The target was a WapI family immunity protein from Bacillales.

Target sequence: MLIRGEDEQSYIKITVDKEDFMGVRFTVDAQSKGFSVSVGGIYIVTDHITDFVSTFRTLENKRSGEASLHSASPEAFELSLRIIDSKGHVLSSLRMKHLSYYEKLVIPCSSEICFGIDPTTLPNLLNQFESLERDARRFTSNSTDPFLN

The binder was a 65-residue miniprotein. Starting sequence, the first working design: GKKSLEEIKKELYEMMKELRAEALEILKEMTRVGPDSGNEKIYEDLDDEYDEKGARYHEIQALLQ

A model of the two together, with the target as the first chain:
């Protein structure tokens, strides 16, 4: 999945590198204005994908609001899309944080990359996340097992 | 005493729910730590435990097929 900035230089690229019974794992590559980041090991549970797709669909239909996707640990990854004015300009925001260990210390490393995106690209992006939701649901068990009901 | 098929299925379903809850806690920690340098052993140990939960989950799911 690729989110490209209006400046044609900024981007967030999400590679799905694992799908399993809990959800999906992302590797995220992003750049804007001379800053770049590459982070793996971002786990997104299926219900968070469902919630994001629902709010993103509403945002696209109403041309207003905000949709946010977060990882299993919410402080570690958040992607948001927000309509910022009455003309429908869209802001993409990516926040990531990992903890590392140095001697006895726990040391954070974090990044935030934000850029404007062309609202005409939103329908295709929504389709991509809808496809991701369908794929993730195929791998996760539904709690309504017909053998139990 | 002998358990009914429905009782057995219910117990297997509850085991799958517990495995998912345990796996979720491991995923949270793996996501906080990340796979990057300085934490490889910690991340690998968590990933091994997570894969074990997943393997057990799929074994039980197959019994319910």
């Amino acid at each position: 999945m690729l989110i490209r900035g209006e400046d044609e230089q900024s981007y967030i690229k999400i590679t799905v590198d694992k799908e399993d019974f809990m959800g999906v794992r992302f590797t995220v590559d992003a750049q804007s204005k001379g800053f770049s980041v590459s982070v793996g090991g971002i786990y997104i549970v299926t219900d968070h994908i469902t919630d994001f797709v629902s709010t993103f669909r509403t945002l696209e239909n109403k041309r207003s609001g905000e949709a946010s996707l977060h990882s299993a640990s919410p402080e570690a990854f958040e992607l948001s899309l927000r309509i910022i004015d009455s003309k429908g300009h869209v802001l993409s925001s990516l926040r990531m944080k990992h903890l590392s260990y140095y001697e006895k210390l726990v040391i954070p490393c974090s990044s935030e990359i934000c850029f404007g995106i062309d609202p005409t690209t939103l329908p295709n992006l929504l389709n991509q996340f809808e496809s991701l939701e369908r794929d993730a649901r195929r791998f996760t068990s539904n709690s309504t097992d017909p053998f139990l009901n | 005493g002998k358990k009914s098929l429905e009782e057995i299925k219910k117990e297997l379903y509850e085991m799958m729910k517990e495995l998912r809850a345990e796996a979720l806690e491991i995923l949270k920690e793996m996501t906080r730590v990340g796979p990057d340098s300085g934490n490889e052993k910690i991340y690998e140990d968590l990933d091994d435990e997570y894969d074990e939960k997943g393997a057990r989950y799929h074994e039980i799911q197959a019994l319910l097929q």

The structures and binding outcomes described here were all computed from predicted models and their interfaces; none has been measured.

Introduced into this binder, R20W + T31Y was predicted to be a neutral change for binding. Both positions lie on helix 1. The R20 side chain had hydrogen-bonded to the backbone of target F21 while packing on F21 and M22; W20 kept the packing but lost the hydrogen bond. T31 had packed on target A76, and its backbone had bonded to H98. Y31 spread over S73, E75, A76 and L99 instead, while the neighboring binder residue R32 lost its salt bridge with E75. The wider aromatic contact may have offset the lost polar ones. Neither substitution was carried forward.

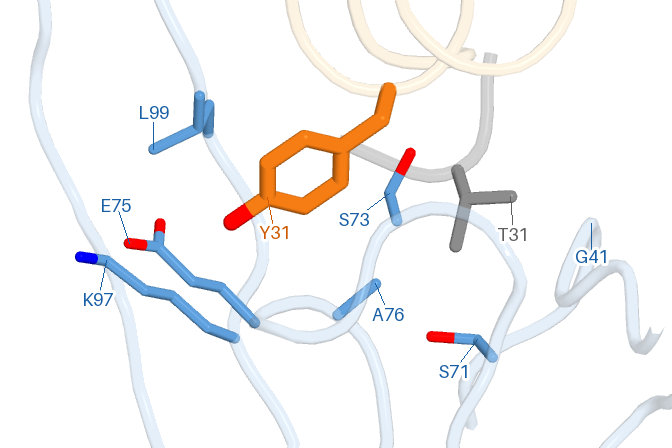
Close-up of T31Y with target residues S73, E75, A76 and L99; the old side chain is gray, the new one orange and the target's residues blue. Here and below, any dashes link polar atoms that lie close in one sampled model; the text counts only contacts that most of the models share.

According to the structural model, Y13K + T31N left predicted binding to the target unaffected. Position 13, on helix 1, had no steady target contact as tyrosine and gained none as lysine. At position 31, threonine's packing on A76 and its backbone bond to H98 gave way to an asparagine side chain that hydrogen-bonded to S71 and to the backbone of target Y43. One set of modest contacts had replaced another, which may be why the prediction hardly moved. The starting sequence remained the working design.

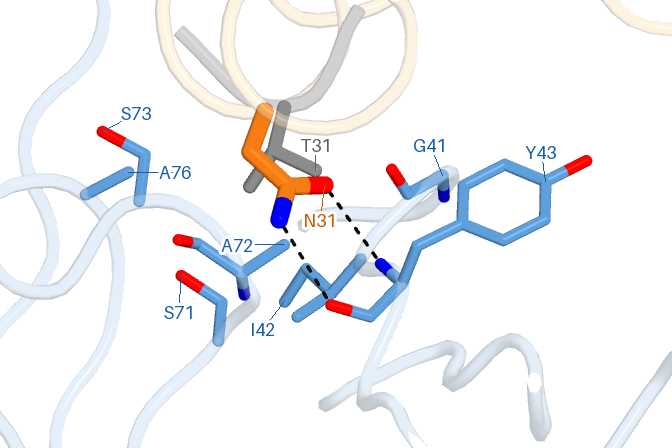
Close-up of T31N with target residues Y43, S71 and A76.

Taken on its own, the mutant R32D + Y43K + K53P + L64V appeared to be binding-neutral in the prediction. On helix 1, R32 had formed a salt bridge with target E75, a hydrogen bond with S73 and a backbone pairing with L99. D32 kept the last two but, being acidic itself, could not pair with E75. Nearby, binder D36 gained a hydrogen bond to S100 and G34 a backbone pairing with L99, which may have made up the difference. The three helix 2 substitutions changed little: binder Y43, K53 and L64 had at most grazed the target. None of the four was kept.

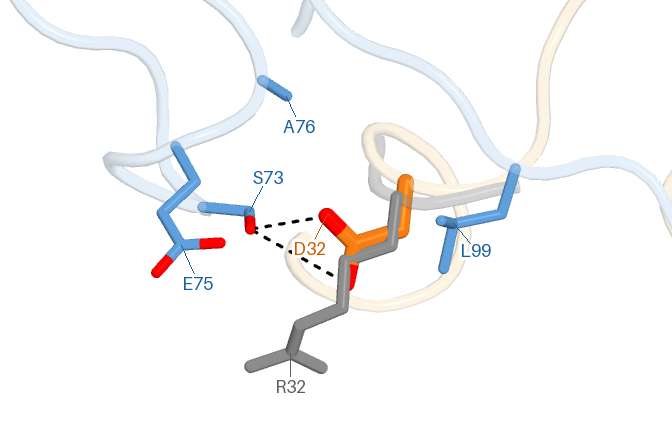
Close-up of R32D with target residues S73, E75, A76 and L99.

K9Y + L24F + D36H + N39F on the binder: predicted binding down against the working design. N39, in the loop between the helices, had used its side chain to hydrogen-bond to the backbone of L99 and Y101 while packing on S100 and Y101. F39 packed only on Y101. On helix 1, F24 reached further than leucine, touching V45 and A72 as well as M22, and Y9 merely grazed F147. H36 made no steady contact, and the R32 salt bridge with E75 was lost. A phenyl ring cannot replace asparagine's hydrogen bonds, a plausible part of the decline, though the four changes were not separated. The working design stayed as it was.

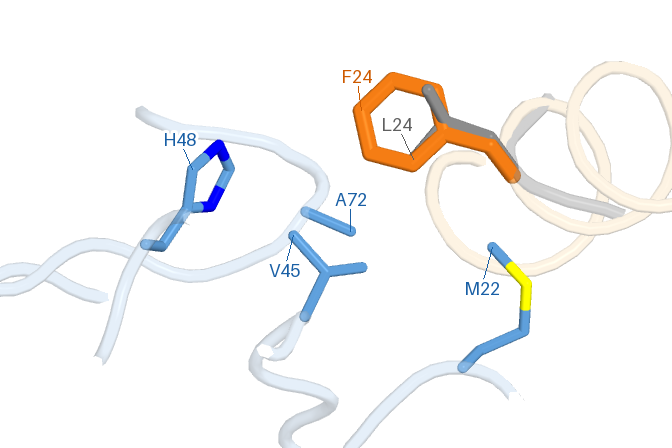
Close-up of L24F with target residues M22, V45 and A72.

If K9V + Y13W + T31H + P35M was introduced, the predicted verdict for binding was improvement. All four positions are on helix 1. Where Y13 had made no steady contact, W13 packed on S143, T144, D145 and P146 and hydrogen-bonded to D145. H31 packed on S73 and A76 but gave up the backbone bond to H98. M35 lost proline's packing on G40 and G41, and V9 touched nothing steadily. The binder also shifted on the target, so L27 left M22 while L24 gained A72 and Y50 gained target Y43. The large aromatic surface of W13 is a likely contributor, but the model did not isolate it. All four substitutions entered the working design.

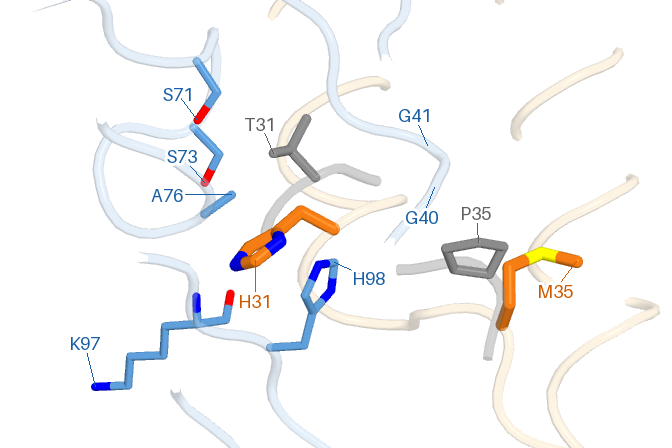
Close-up of T31H and P35M with target residues G40, G41, S73, A76 and H98.

Introduced into this binder, S4E + Q61N was predicted to be a neutral change for binding. S4, near the start of the chain, touched nothing steadily, and neither did E4. Q61, on helix 2, had only brushed T140, S141 and N142; the shorter N61 brushed S141 alone. Binder Y57 gained a side-chain hydrogen bond to the backbone of S141. With so little contact at stake at either changed position, a flat result was unsurprising. The working design was not altered.

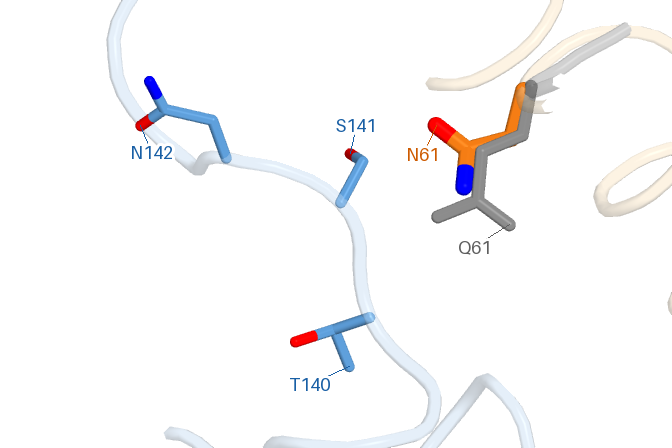
Close-up of Q61N, tried with S4E, beside target residues T140, S141 and N142.

According to the structural model, D47M + Q61N left predicted binding to the target unaffected. Both positions are on helix 2. D47 had only grazed target Y43, and M47 only grazed R25. N61 again made light contact, this time with S141, N142 and S143. Neither original side chain had been holding the target firmly, which probably explains why replacing both cost nothing noticeable. Neither substitution was carried forward.

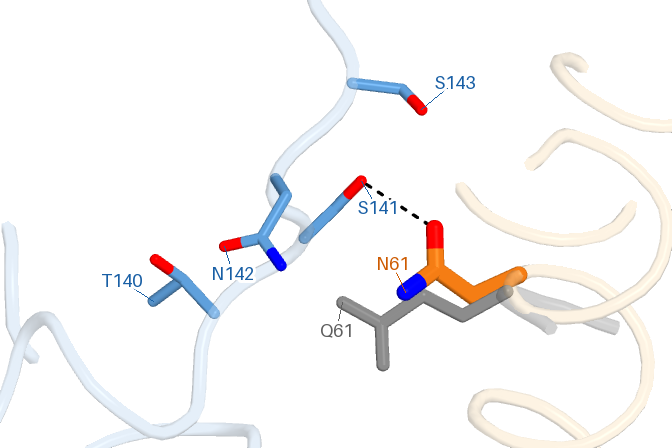
Close-up of Q61N, tried with D47M, beside target residues T140, S141, N142 and S143.

Taken on its own, the mutant W13I + H31T + D36N + Q65N appeared to disfavor binding in the prediction. I13 packed on F147 but lost tryptophan's contacts with S143 through P146 and its hydrogen bond to D145. T31 traded packing on S73 for I42, kept A76, and hydrogen-bonded to the backbone of target Y43. In the loop, N36 lost D36's packing on S100; at the end of the chain, N65 gained a hydrogen bond to T144. Isoleucine is smaller than tryptophan and cannot form its side-chain hydrogen bond, which may have weakened this edge, although the binder also shifted. The working design kept W13 and H31.

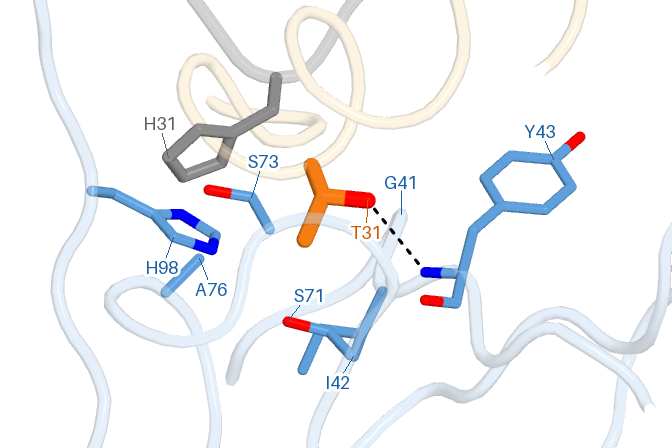
Close-up of H31T with target residues I42, Y43, S73 and A76.

W13K + A23I + H31D + R32E on the binder: predicted binding down against the working design. All four lie on helix 1. K13 packed on F147 but lost the broader tryptophan contact. I23 still packed on F21 and M22, yet neighboring R20 lost both its packing on F21 and its hydrogen bond to that residue's backbone. D31 hydrogen-bonded to the backbone of Y43, A72 and S73, and E32 bonded to S73. Those new polar contacts evidently did not compensate; the loss of tryptophan's aromatic surface may be one reason. None of the four was kept.

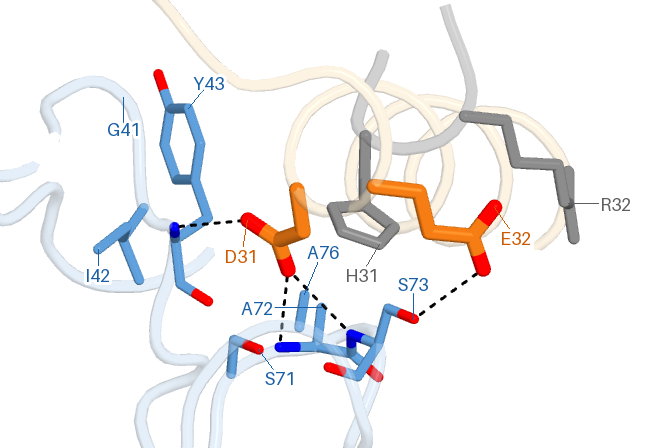
Close-up of H31D and R32E with target residues Y43, S71, A72 and S73.

If A23I + R32E + Y50L + Y57N was introduced, the predicted verdict for binding was severe impairment. The model could not place this mutant reliably, so its new contacts cannot be read. In the working design, A23 on helix 1 packed on F21 and M22, and the backbone of R32 bonded to Y101. On helix 2, Y50 hydrogen-bonded to D20 and packed on D20, F21, M22 and target Y43, while Y57 packed on F21. Leucine cannot make tyrosine's hydrogen bond to D20, a possible factor among four simultaneous changes. The working design stood.

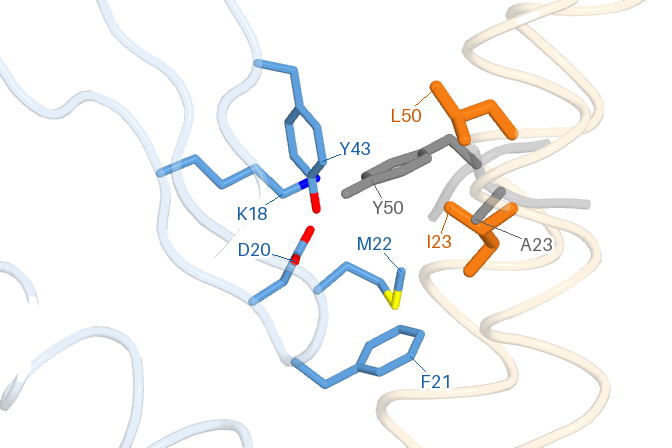
Close-up of Y50L and A23I with target residues D20, F21, M22 and Y43.

Introduced into this binder, H58Q + Q61R was predicted to be an improvement for binding. Both positions are on helix 2, facing the target stretch from R138 to S141. H58 had only skimmed F21 and F139; the Q58 side chain hydrogen-bonded to the backbone of F139. Q61 had made only light contact, whereas R61 packed on F139 and T140 and hydrogen-bonded to S141 and to the backbone of R138 and T140. Y57 also gained packing on T140 and a hydrogen bond to the backbone of S141. Arginine's longer, polar side chain probably suited this exposed backbone, though the two substitutions were not tested apart. Both joined the working design.

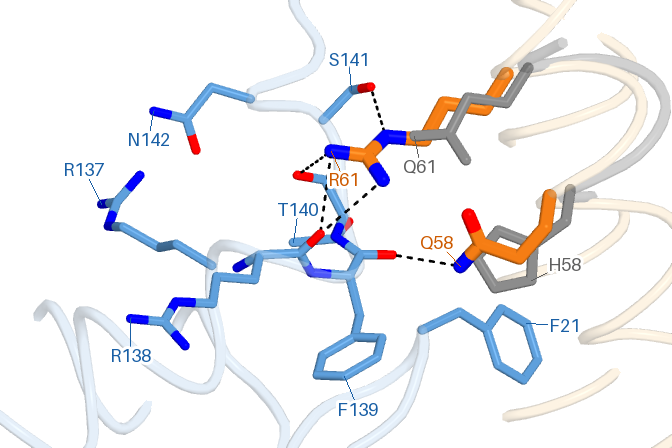
Close-up of Q61R and H58Q with target residues R138, F139, T140 and S141.

According to the structural model, W13I + H31S + M35A + Q65N greatly decreased predicted binding to the target. W13 now packed on S141 and S143; I13 touched only P146. H31 had packed on S73, A76 and H98 and hydrogen-bonded to the backbone of K97, but S31 merely grazed its surroundings. A35 and N65 formed no firm contacts. The binder moved, and Y57 lost its contacts with T140 and S141. Smaller side chains at 13 and 31 probably left less surface engaged, but their shares cannot be separated. The working design was unchanged.

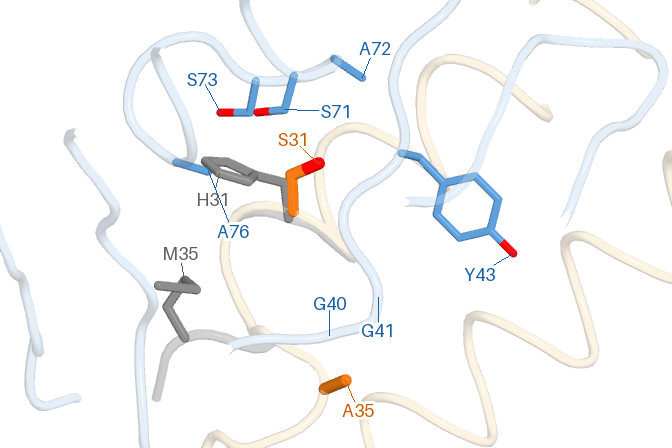
Close-up of H31S and M35A, with the old binder laid onto the new pose, near target residues G40, G41, S73 and A76.

Taken on its own, the mutant R20G + R32P + D47M + R61V appeared to disfavor binding strongly in the prediction. G20 had no side chain to replace arginine's hydrogen bond and only grazed F21 and M22. V61 likewise lost all of R61's hydrogen bonds and its packing on F139 and T140. P32 packed on V39, I42, A76 and H98, and M47 packed on target Y43, but the pose had shifted. Losing two arginines that bonded to the target may have outweighed the added nonpolar contacts. None of the four was kept.

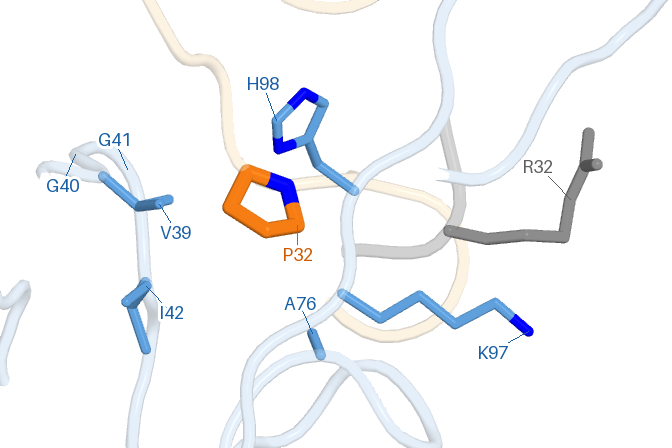
Close-up of R32P, with the old binder laid onto the new pose, near target residues V39, I42, A76 and H98.

V9L + R20Y on the binder: predicted binding far down against the working design. V9 had only grazed F147, and L9 made no steady contact. Y20 packed on F21, M22 and F147 but lacked R20's hydrogen bond to the backbone of F21. Elsewhere, W13 lost S141 and A23 lost M22. The missing hydrogen bond may have contributed, yet R20W had lost it in the starting design without a predicted penalty, so the contacts do not fully explain so large a drop. R20 and V9 stayed.

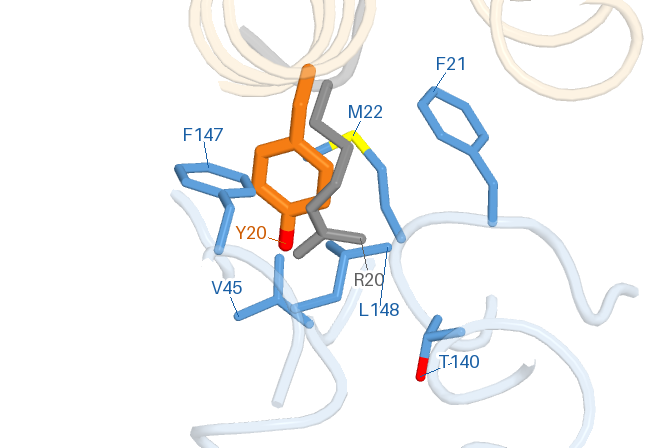
Close-up of R20Y with target residues F21, M22 and F147.

If R20I + L24F + L27I + Y50F was introduced, the predicted verdict for binding was severe impairment. I20 kept the packing on F21 and M22 without arginine's hydrogen bond. F24 packed on M22 and A72, while I27 kept target Y43 but lost A72. On helix 2, F50 still packed on D20, F21 and M22 but lost the hydrogen bond to D20 and the contact with Y43. Binder D47 gained salt bridges with K18 and R25, which did not rescue the prediction. Both R20I and Y50F removed polar groups that had bonded to the target, a likely but unseparated cause. The working design stayed put.

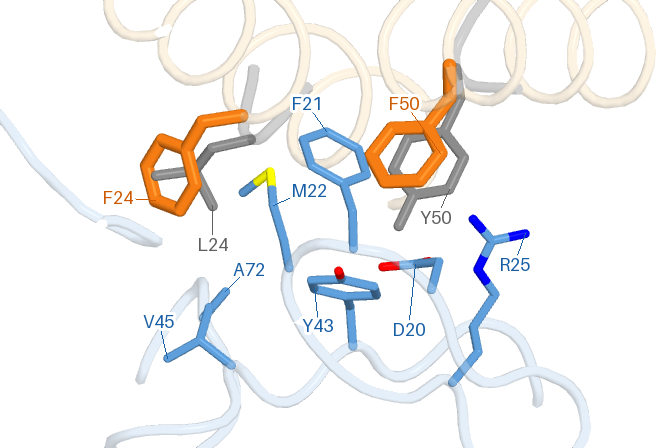
Close-up of Y50F and L24F with target residues D20, F21, M22, Y43 and A72.

Introduced into this binder, K28F + D51G was predicted to be a neutral change for binding. On helix 1, K28 had packed on S73; F28 covered A72, S73 and P74. On helix 2, D51 had formed a salt bridge with K18, and G51 left that charge unpaired. The added aromatic packing may have balanced the lost salt bridge, but only the pair was tested. Neither substitution was carried forward.

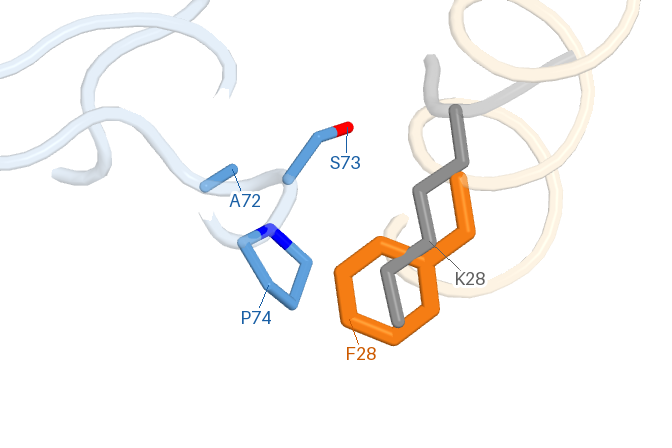
Close-up of K28F with target residues A72, S73 and P74.

According to the structural model, A23M + M35A greatly decreased predicted binding to the target. M23 packed on the same residues as A23, F21 and M22. The neighboring R20, however, lost its packing on F21 and its hydrogen bond to that backbone, and W13 lost S141. M35 had only grazed H98, and A35 only grazed G40 and G41. Methionine's greater bulk may have crowded R20 out of place, though the whole binder shifted. The working design retained A23 and M35.

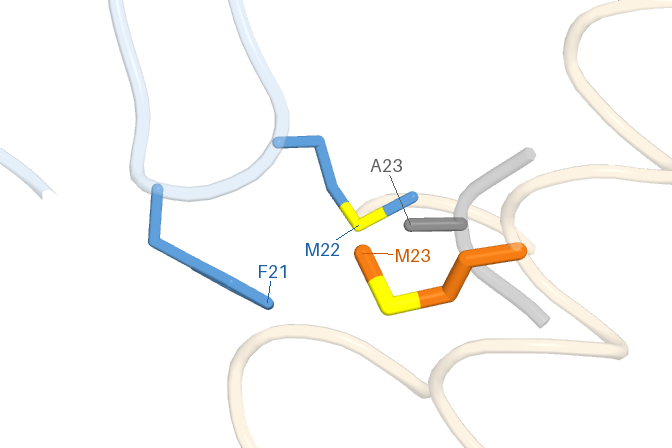
Close-up of A23M with target residues F21 and M22.

Taken on its own, the mutant K10T + L27E + M35Y + G54S appeared to disfavor binding strongly in the prediction. No reliable placement emerged, so only the former contacts can be discussed. On helix 1, K10 had packed on F147 and L27 on target Y43 and A72, while M35 had grazed H98. G54, on helix 2, had grazed F21. A charged glutamate is poorly suited to L27's largely nonpolar contacts, which may have contributed. None of the four was kept.

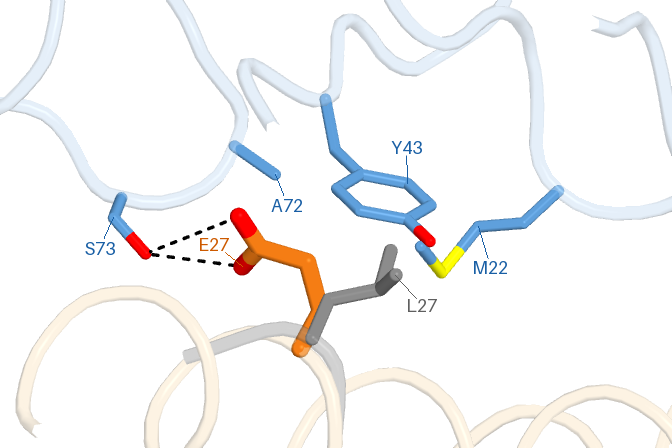
Close-up of L27E with target residues M22, Y43, A72 and S73.

W13K + A23I + M35S + R61N on the binder: predicted binding far down against the working design. K13 lost tryptophan's packing on S141 and S143 and found no steady replacement. N61 kept a single hydrogen bond, to T144, in place of R61's several bonds and packing. I23 still touched F21 and M22, but R20 again lost its contacts with F21; S35 only grazed G40. Shorter or less aromatic side chains at 61 and 13 probably loosened this edge, with no way to apportion the loss. The working design was left intact.

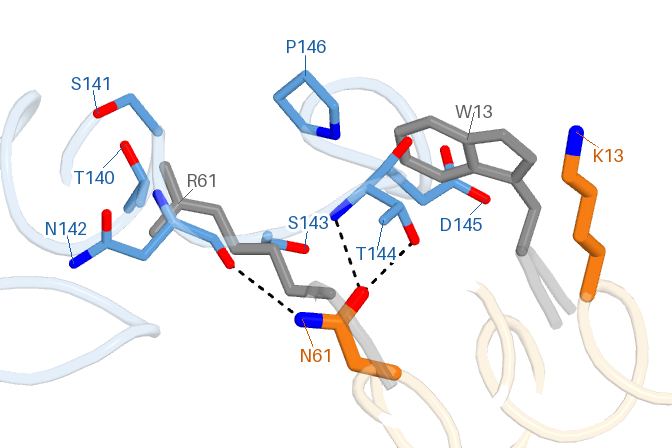
Close-up of R61N and W13K with target residues T140, S141, S143 and T144.

The best design overall therefore carried K9V, Y13W, T31H, P35M, H58Q and Q61R, and was predicted to bind better than the starting sequence.

Final sequence: GKKSLEEIVKELWEMMKELRAEALEILKEMHRVGMDSGNEKIYEDLDDEYDEKGARYQEIRALLQ

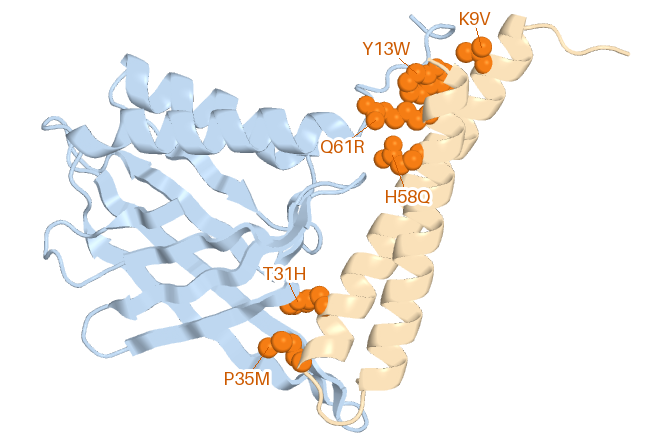
The whole final complex, with the target pale blue, the binder pale orange and the side chains that differ from the start shown as orange spheres.

The predictions favor a binder that lays helix 1 across F21, M22, Y43, A72 and S73 of the target and uses helix 2 to reach D20 and the stretch from R138 to S141. At position 13, they favor tryptophan: every mutant replacing it fared worse, always alongside other changes. At position 61, a long side chain able to hydrogen-bond, such as arginine, looks best, with glutamine at 58 as its partner; valine and asparagine at 61 appeared in far weaker mutants.

Position 20 favors arginine in the final setting, although tryptophan was tolerated at the start. Position 23 favors small alanine, since larger residues accompanied losses whenever tried. Position 50 favors tyrosine, which combines packing with a hydrogen bond to D20, and position 27 favors a nonpolar leucine. Position 31 is less certain: tyrosine and asparagine were neutral in the starting design, while histidine arrived with an improvement and its later replacements came with declines. Positions 28 and 51 tolerated a joint change.

What to avoid, on these predictions, is trading away hydrogen bonds to the target's backbone for packing alone, adding bulk at 23, or placing charge at 27. Most of these lessons come from combined substitutions, so they are best treated as leads to test one at a time.